Tuning a nanobody against a DUF192 domain-containing protein

The surface this nanobody covers, on a DUF192 domain-containing protein from Pseudomonadota, is mostly loops, with a short stretch of helix at one side. It mixes hydrophobic and aromatic side chains with charges of both signs.

Target sequence: MLSLRQAARRSILMAGMLLAAVPSYAADVTFEKAQLTIATTDGKMHTFTVELALDSNQRAQGLMFRREMPADHGMVFDFGQTRQVMMWMKNTFLSLDMLFVSKDGKVETIHENAVPHSESIIDSRVPVAYVVELNAGVAKTLSITPGARVVLPSQLPAAKPD

Starting nanobody: QVQLQESGGGLVQAGGSLRLSCAASGNIFIIAGMGWYRQAPGKEREFVAGIRGGSTTYADSVKGRFTISRDNAKNTVYLQMNSLKPEDTAVYYCAAFGDDPGKSYWGQGTQVTVSS

The two are predicted to dock like this:
């Protein structure tokens, strides 16, 4: 009854299904979480839960499309080595504070209140190894200023010389 | 790989104008933005101007005097520098960058000297 023709039709359907484009939410970028502590110059310690952007796709995605983030959350961008970094806010709905951090964990410069959706370039001003993004206003509220020390998550790989 | 070639540097008197060009070649489709940095003797390299999409960004020290523009057909960015001052004297570097904020490409630099 159901013969080679039934098997052939199933094979054709499977081939057709293999050619069907699944809507590409396959651009999903996922991030590990870790704890990050910032020691302010006045000696206070603040701990955040951070997502880690470790590869090129993760760094390009960043916090795009997020509609909210808890006050004690953030993202760490790891560039692998010290370099000039150019951030922006394209497709970013949150307003953010950006901390530009040397490879030894020193906050070098801060860009507060980055404007949602802006494609303007936010330059690190100096070469840095990391960027820490927090909700806008957190740096001011917690008195995080240049010279603060970041205790980076142990999950981060060792920075390369260069 | 992306290669950048600057041109248009030189000696100019204070109050004068100069136009820098930076042509990009190679895998230009990975470029999301381009810009100019400068380094004066004994100082760190500093941001001057950038263009990404339709947005331009300028360092405070050059706003109103410098204009960045892009010719996409030529894969070239320009820096029109007007009302030049001696403190604008530096090597000017072209930079290109992609969507990953950590990937950037740099030119060799072109000298701009502004005399009194």
């Amino acid at each position: 009854m159901l013969s080679l023709r039934q098997a052939a039709r199933r094979s054709i359907l499977m081939a057709g299904m293999l050619l069907a484009a699944v809507p590409s939410y396959a651009a999903d970028v996922t991030f590990e979480k870790a704890q990050l502590t910032i020691a302010t110059t006045d000696g206070k310690m603040h701990t955040f839960t951070v997502e880690l952007a470790l590869d090129s796709n993760q760094r390009a995605q960043g916090l795009m499309f997020r509609r909210e983030m808890p006050a004690d959350h953030g993202m760490v961008f790891d560039f692998g080595q010290t370099r000039q970094v150019m951030m922006w806010m394209k497709n970013t709905f949150l307003s953010l504070d950006m901390l530009f951090v040397s490879k030894d964990g020193k906050v070098e410069t801060i860009h507060e209140n980055a404007v949602p959706h802006s494609e303007s370039i936010i330059d690190s001003r100096v070469p840095v190894a990391y960027v820490v993004e927090l909700n806008a206003g957190v740096a001011k509220t917690l008195s995080i200023t240049p010279g603060a020390r970041v205790v980076l998550p142990s999950q981060l790989p060792a920075a390369k010389p260069d | 790989q992306v290669q950048l070639q600057e041109s248009g540097g030189g000696l100019v008197q204070a109050g004068g104008s100069l136009r820098l060009s930076c042509a990009a070649s190679g895998n230009i489709f990975i470029i999301a933005g381009m810009g100019w940095y400068r380094q004066a003797p004994g100082k760190e390299r500093e941001f001057v101007a950038g263009i990404r999409g339709g947005s331009t960004t300028y360092a405070d020290s050059v706003k109103g005097r410098f204009t960045i523009s892009r010719d996409n057909a030529k894969n070239t960015v320009y820096l029109q520098m007007n009302s030049l001052k001696p403190e604008d004297t530096a090597v000017y570097y072209c930079a290109a960058f992609g969507d990953d904020p950590g990937k950037s490409y740099w030119g060799q630099g072109t000298q701009v000297t502004v005399s009194s």

Numbering is sequential along each chain, with no antibody scheme applied. Every structure here is computed, and each outcome reflects how a prediction model rates the interface, with nothing measured.

At the start, the binder's CDR3 reaches from the target's helical S56 and R59 to its M86 and I121. CDR2 meets the target's W88, E119 and I121, while framework residues Y37, F47 and W106 lie against its Q84, M86 and D123. All mutations are in the binder, and each candidate is built on and compared with the current lead, initially this starting design.

D100T, in CDR3, gives a large predicted loss. The aspartate hydrogen-bonds to the target's S56 and forms a salt bridge with its R59. Threonine cannot supply that charge, but the candidate has no reliable docked position, so the cause remains uncertain.

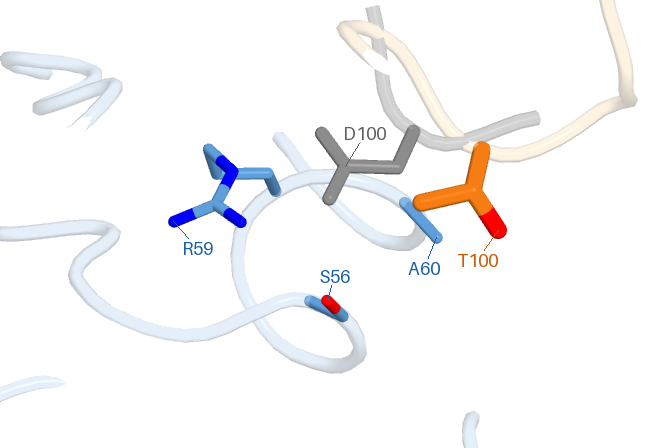
D100T beside target S56, R59 and A60, with the old side chain gray, the new one orange and target residues blue. Only one of the repeated predictions is pictured each time, with dashes for its possible hydrogen bonds; the text goes by what most predictions agree on, which may be fewer bonds.

G54L, in CDR2, leaves the ranking about level. The glycine only grazes the target's E119 and leucine finds no consistent partner, so the added bulk apparently goes unused.

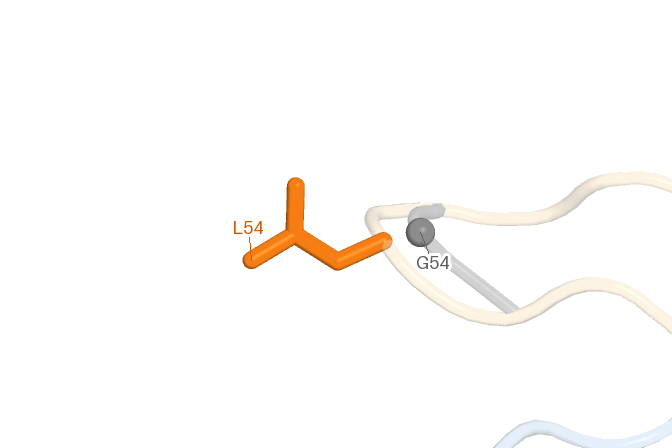
G54L, with no target residue close enough to draw.

Together, S55T, F97M and D100Y rank far lower. In the current lead, CDR2's S55 rests on the target's E119, CDR3's F97 on its M86 and I121, and D100 on its helix. The model cannot place this candidate with confidence, and no single mutation can be blamed.

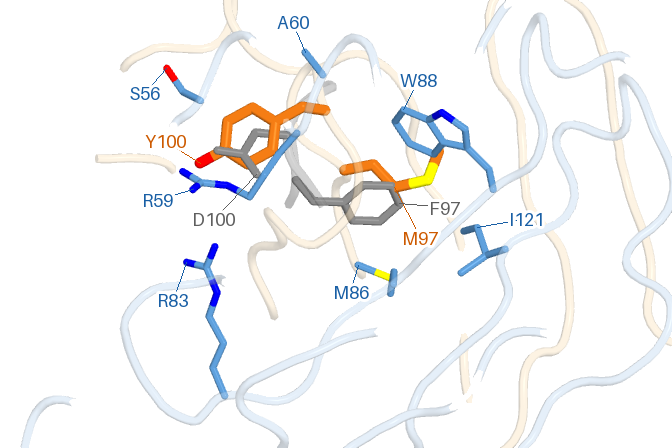
D100Y and F97M near target S56, R59, M86 and I121.

With R52L, in CDR2, the prediction hardly moves. Arginine lies against the target's W88, and leucine keeps that contact while also touching E119. An aliphatic side chain seems adequate here, even without a charge.

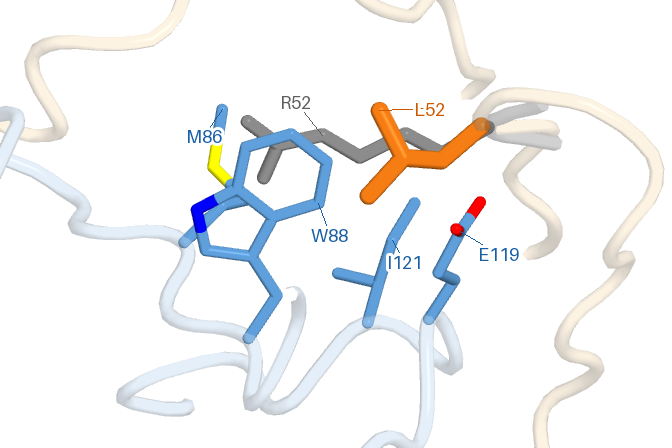
R52L near target W88, E119 and I121.

G53T, also in CDR2, ranks lower. Threonine, like glycine, just brushes the target's E119, but the binder's S55 loses its contact with that glutamate. A branched residue may shift the turn and draw its neighbor away.

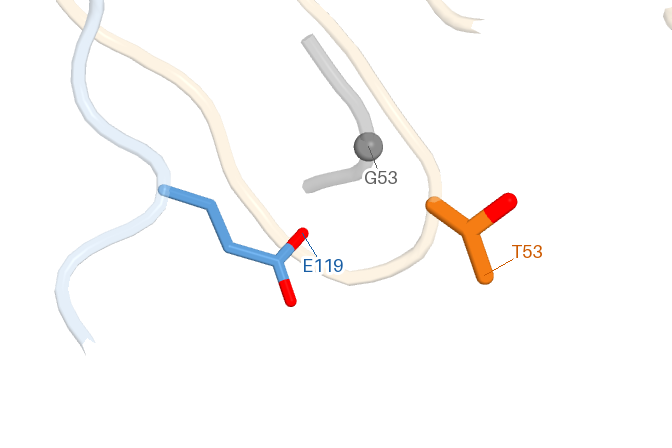
G53T beside target E119.

The combination of S55A, G98T and S104N brings a predicted gain and becomes the current lead. Alanine keeps the contact with the target's E119, and CDR3 position 98 has no regular partner before or after. Further along CDR3, where serine grazed the target's Q84, asparagine now rests against its M86. That is the clearest new contact, but the credit belongs to the set.

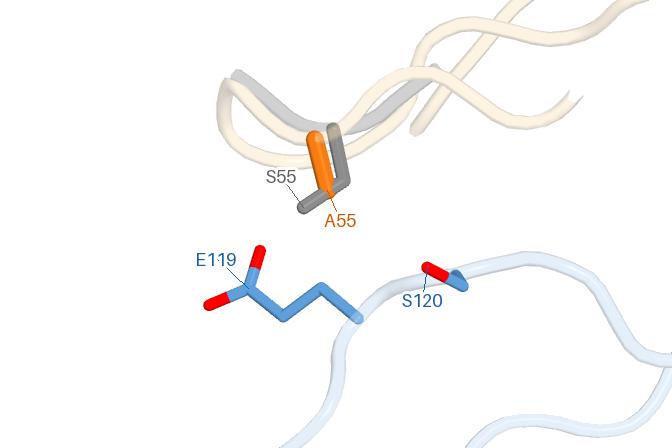
S55A beside target E119 and S120.

A55R produces a large predicted loss. Arginine might be expected to pair with the target's E119, yet it loses the contact alanine had, and the binder's T57 gives up its hydrogen bond to the target's I121 backbone. The long side chain probably cannot fit where CDR2 approaches so closely.

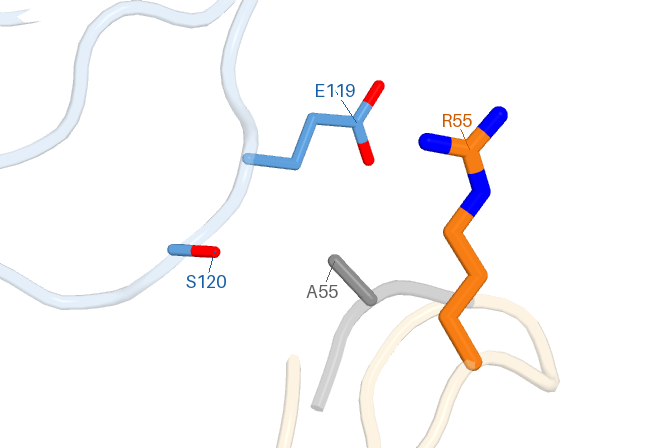
A55R beside target E119 and S120.

R52F ranks far lower. Phenylalanine touches the target's W88 and I121, just as arginine does in the current lead, so the contacts do not explain the drop. Since leucine was tolerated, the rigid ring is a likelier cause than the missing charge.

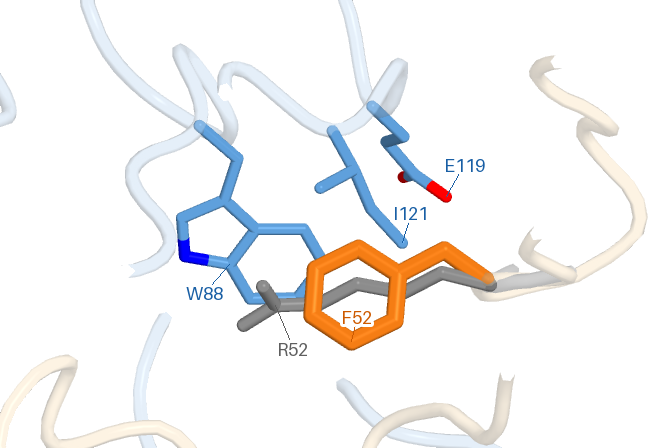
R52F near target W88, E119 and I121, with the old binder laid onto the new pose.

The CDR3 mutations F97Y, D99Y and G102R add up to a large predicted loss, with no trustworthy pose. Beforehand, F97 covers the target's M86 and I121, D99 skims its A60 and W88, and the G102 backbone hydrogen-bonds to its R83. Crowding or repulsion between arginines is plausible, but the effects cannot be separated.

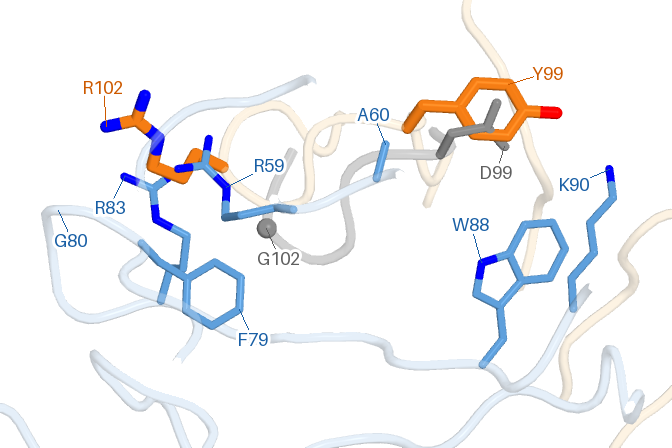
G102R and D99Y near target R59, R83 and W88, with the variant laid onto the earlier design's pose.

A candidate carrying A55S, F97T and N104Y ranks lower. Serine still meets the target's E119, and tyrosine keeps M86 while adding packing and a hydrogen bond to the backbone at the target's Q84. Threonine, however, reaches only M86, where phenylalanine also covered I121. That shrunken hydrophobic contact may outweigh the additions, though it is not tested alone.

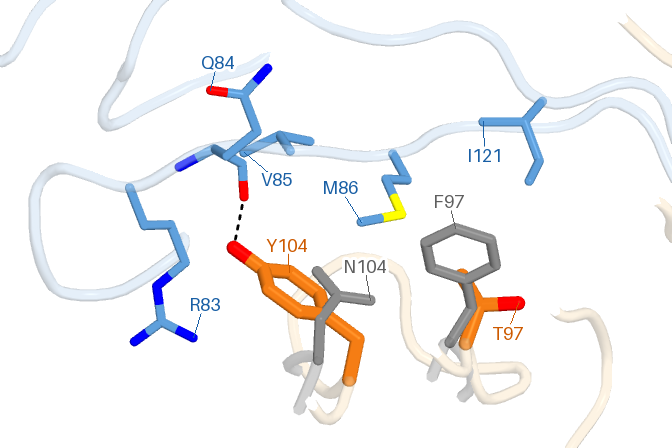
N104Y and F97T near target Q84, M86 and I121.

P101W, in CDR3, comes with a large predicted loss. Proline nestles against the target's R59, F79 and M87 and makes a backbone-to-backbone hydrogen bond with its M86. Tryptophan touches F79, M86, M87 and W88 and bonds to R83 through its backbone, but loses R59 and the M86 bond. The binder's N104 trades M86 for a bond to the target's Q84 backbone, and D100 stops packing against R59. The big ring seems to rearrange a loop that proline holds in shape.

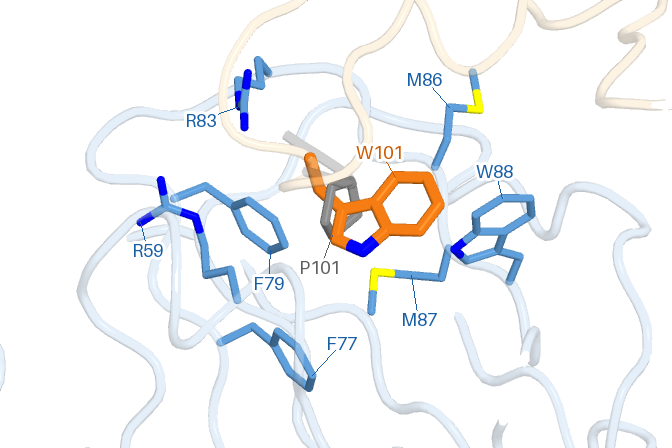
P101W among target R59, F79, M86, M87 and W88.

G54N makes no appreciable difference to the ranking. Neither glycine nor asparagine holds a contact with the target, which suggests, as leucine did, that this position contributes little.

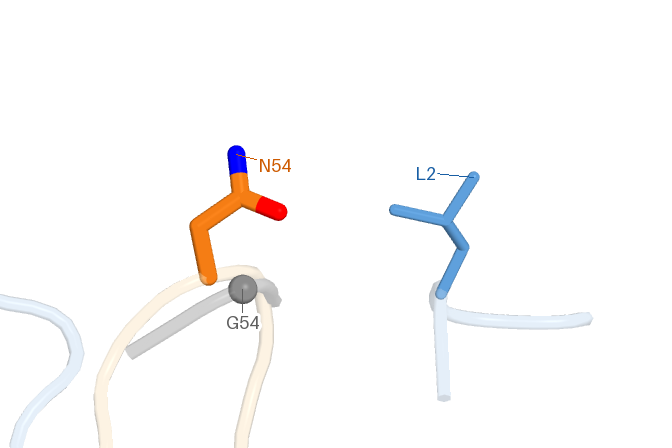
G54N with target L2.

G53D, F97L and D99P jointly rank far lower. The new aspartate forms a salt bridge with the target's K90 but sits near the like charge of its E119. Leucine keeps the target's M86 and I121 and adds W88, while proline only skims A60. The binder's A55 loses the target's E119, and its T57 loses the bond to I121. Repulsion may be displacing CDR2, although either CDR3 mutation could contribute.

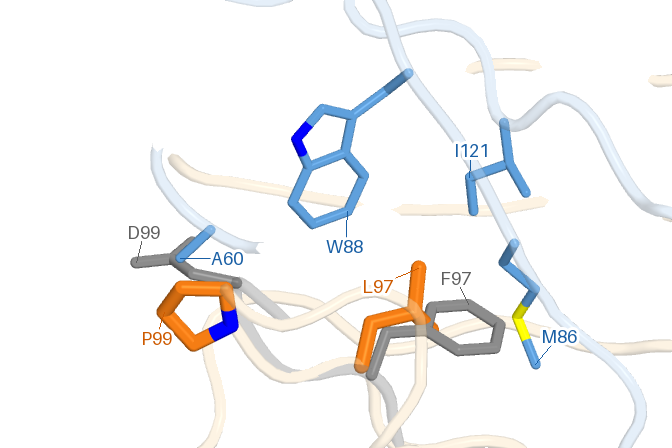
F97L and D99P near target A60, M86, W88 and I121.

K103D, in CDR3, ranks higher and is carried forward. Neither lysine nor aspartate contacts the target consistently, but the binder's T57 now packs against the target's I121, and its N104 hydrogen-bonds to the Q84 backbone. The effect looks indirect, and perhaps a negative charge better suits a loop lying near the target's R59 and R83.

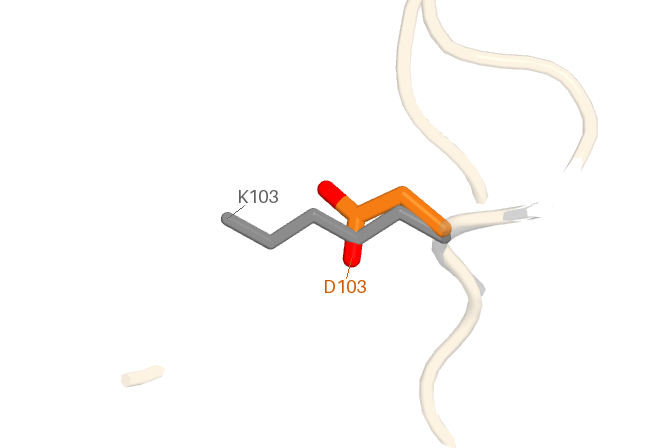
K103D, with no target residue close enough to draw.

On its own, D100Y gives a large predicted loss. Tyrosine lies against the target's S56 and A60 without aspartate's hydrogen bond or salt bridge, and the binder's P101 loses its backbone bond to the target's M86. The ring probably takes up space without restoring any polar link to the helix.

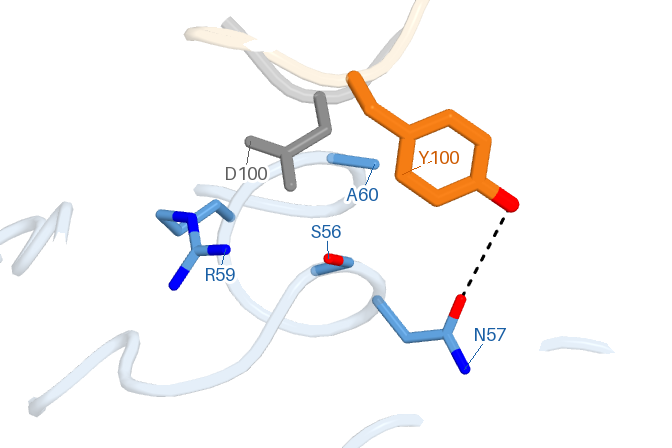
D100Y beside target S56, R59 and A60.

D100S yields a predicted gain and takes over as the current lead. Serine gives up the salt bridge but hydrogen-bonds to both the side chain and backbone of the target's S56, and touches A60. The binder's D103 now bonds to S56 and supplies the salt bridge to R59, which the P101 backbone also engages. These additions appear to outweigh the loss of P101's bond to the target's M86 and W106's contact with its Q84. Threonine may have fared differently because it is branched, or because D103 was not yet there to take over the charge.

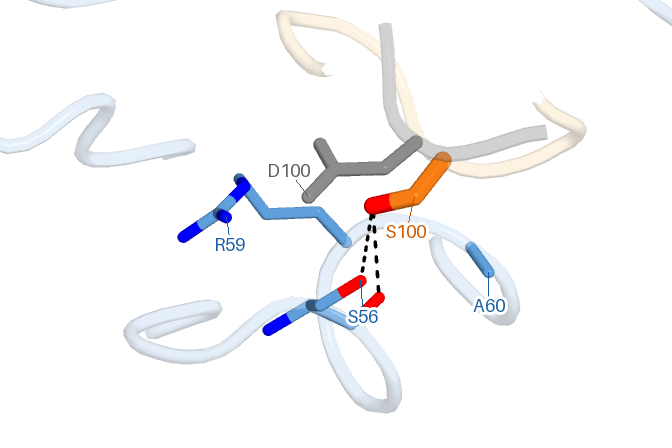
D100S beside target S56, R59 and A60.

G53S ranks about the same and is not kept. Serine turns a glancing contact with the target's E119 into a hydrogen bond, and the backbone of the binder's framework R45 gains one to the target's Q84. Such exposed bonds may be worth little more than the bonds to water they replace.

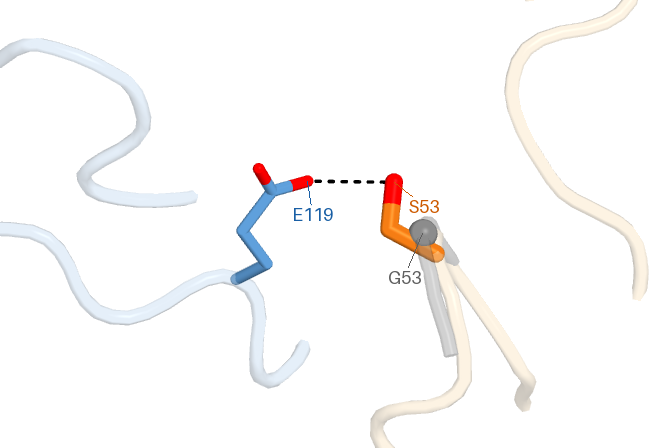
G53S beside target E119.

D103P ranks far lower and leaves no convincing pose. Proline can reproduce neither aspartate's hydrogen bond to the target's S56 nor its salt bridge with R59, and it restricts the backbone. With serine at 100, the loop has presumably lost its only charged link to the helix.

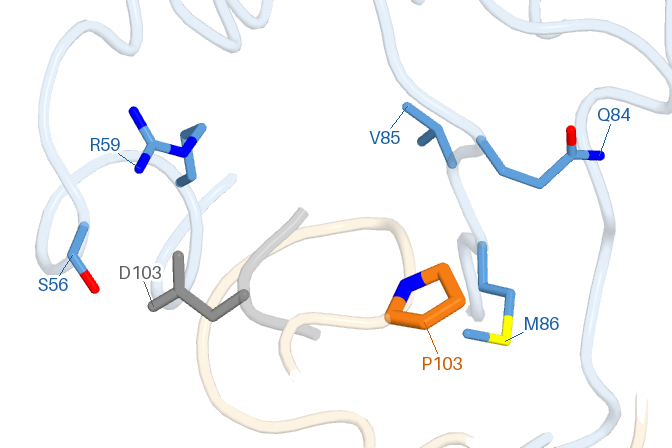
D103P near target S56, R59 and Q84, with the variant laid onto the earlier design's pose.

The best design overall carries S55A, G98T, D100S, K103D and S104N. It ranks far higher than the start, and its interface is predicted with confidence.

Best design: QVQLQESGGGLVQAGGSLRLSCAASGNIFIIAGMGWYRQAPGKEREFVAGIRGGATTYADSVKGRFTISRDNAKNTVYLQMNSLKPEDTAVYYCAAFTDSPGDNYWGQGTQVTVSS

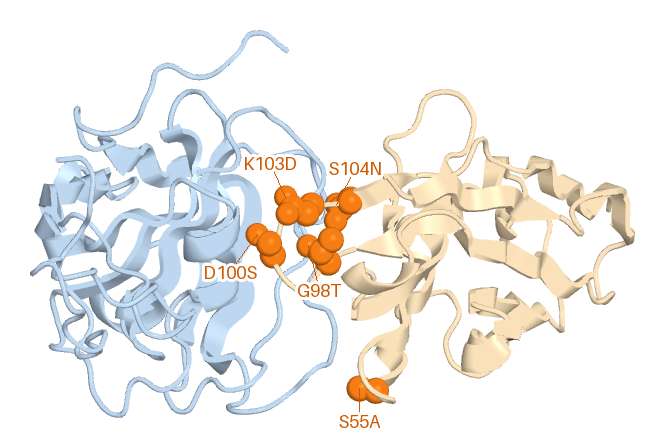
The whole final complex, with the target pale blue, the binder pale orange and side chains that differ from the start as orange spheres.

Against this target, the predictions favor a compact, polar CDR3 at the helix, with an acid to meet the target's R59. The best arrangement pairs the binder's S100 with D103, keeps P101 against the target's F79, M87 and W88, and lets G102 and N104 hydrogen-bond to its R83 and Q84. The target's M86, W88 and I121 appear to want hydrophobic cover, supplied by the binder's F97, although alternatives there were only tried in combination.

In CDR2, the predictions favor a small residue at 55 beside the target's E119, glycine or serine at 53, and arginine or leucine at 52 against its W88. Position 54 is permissive. The binder's T57 holds the target's I121 backbone, and framework Y37 and F47 meet its D123, though none of these three was mutated. The changes to avoid are aromatic rings at 52, 100 and 101, arginine at 55, threonine at 53, proline at 103, and probably any removal of the acid at 100 before another can reach the target's R59.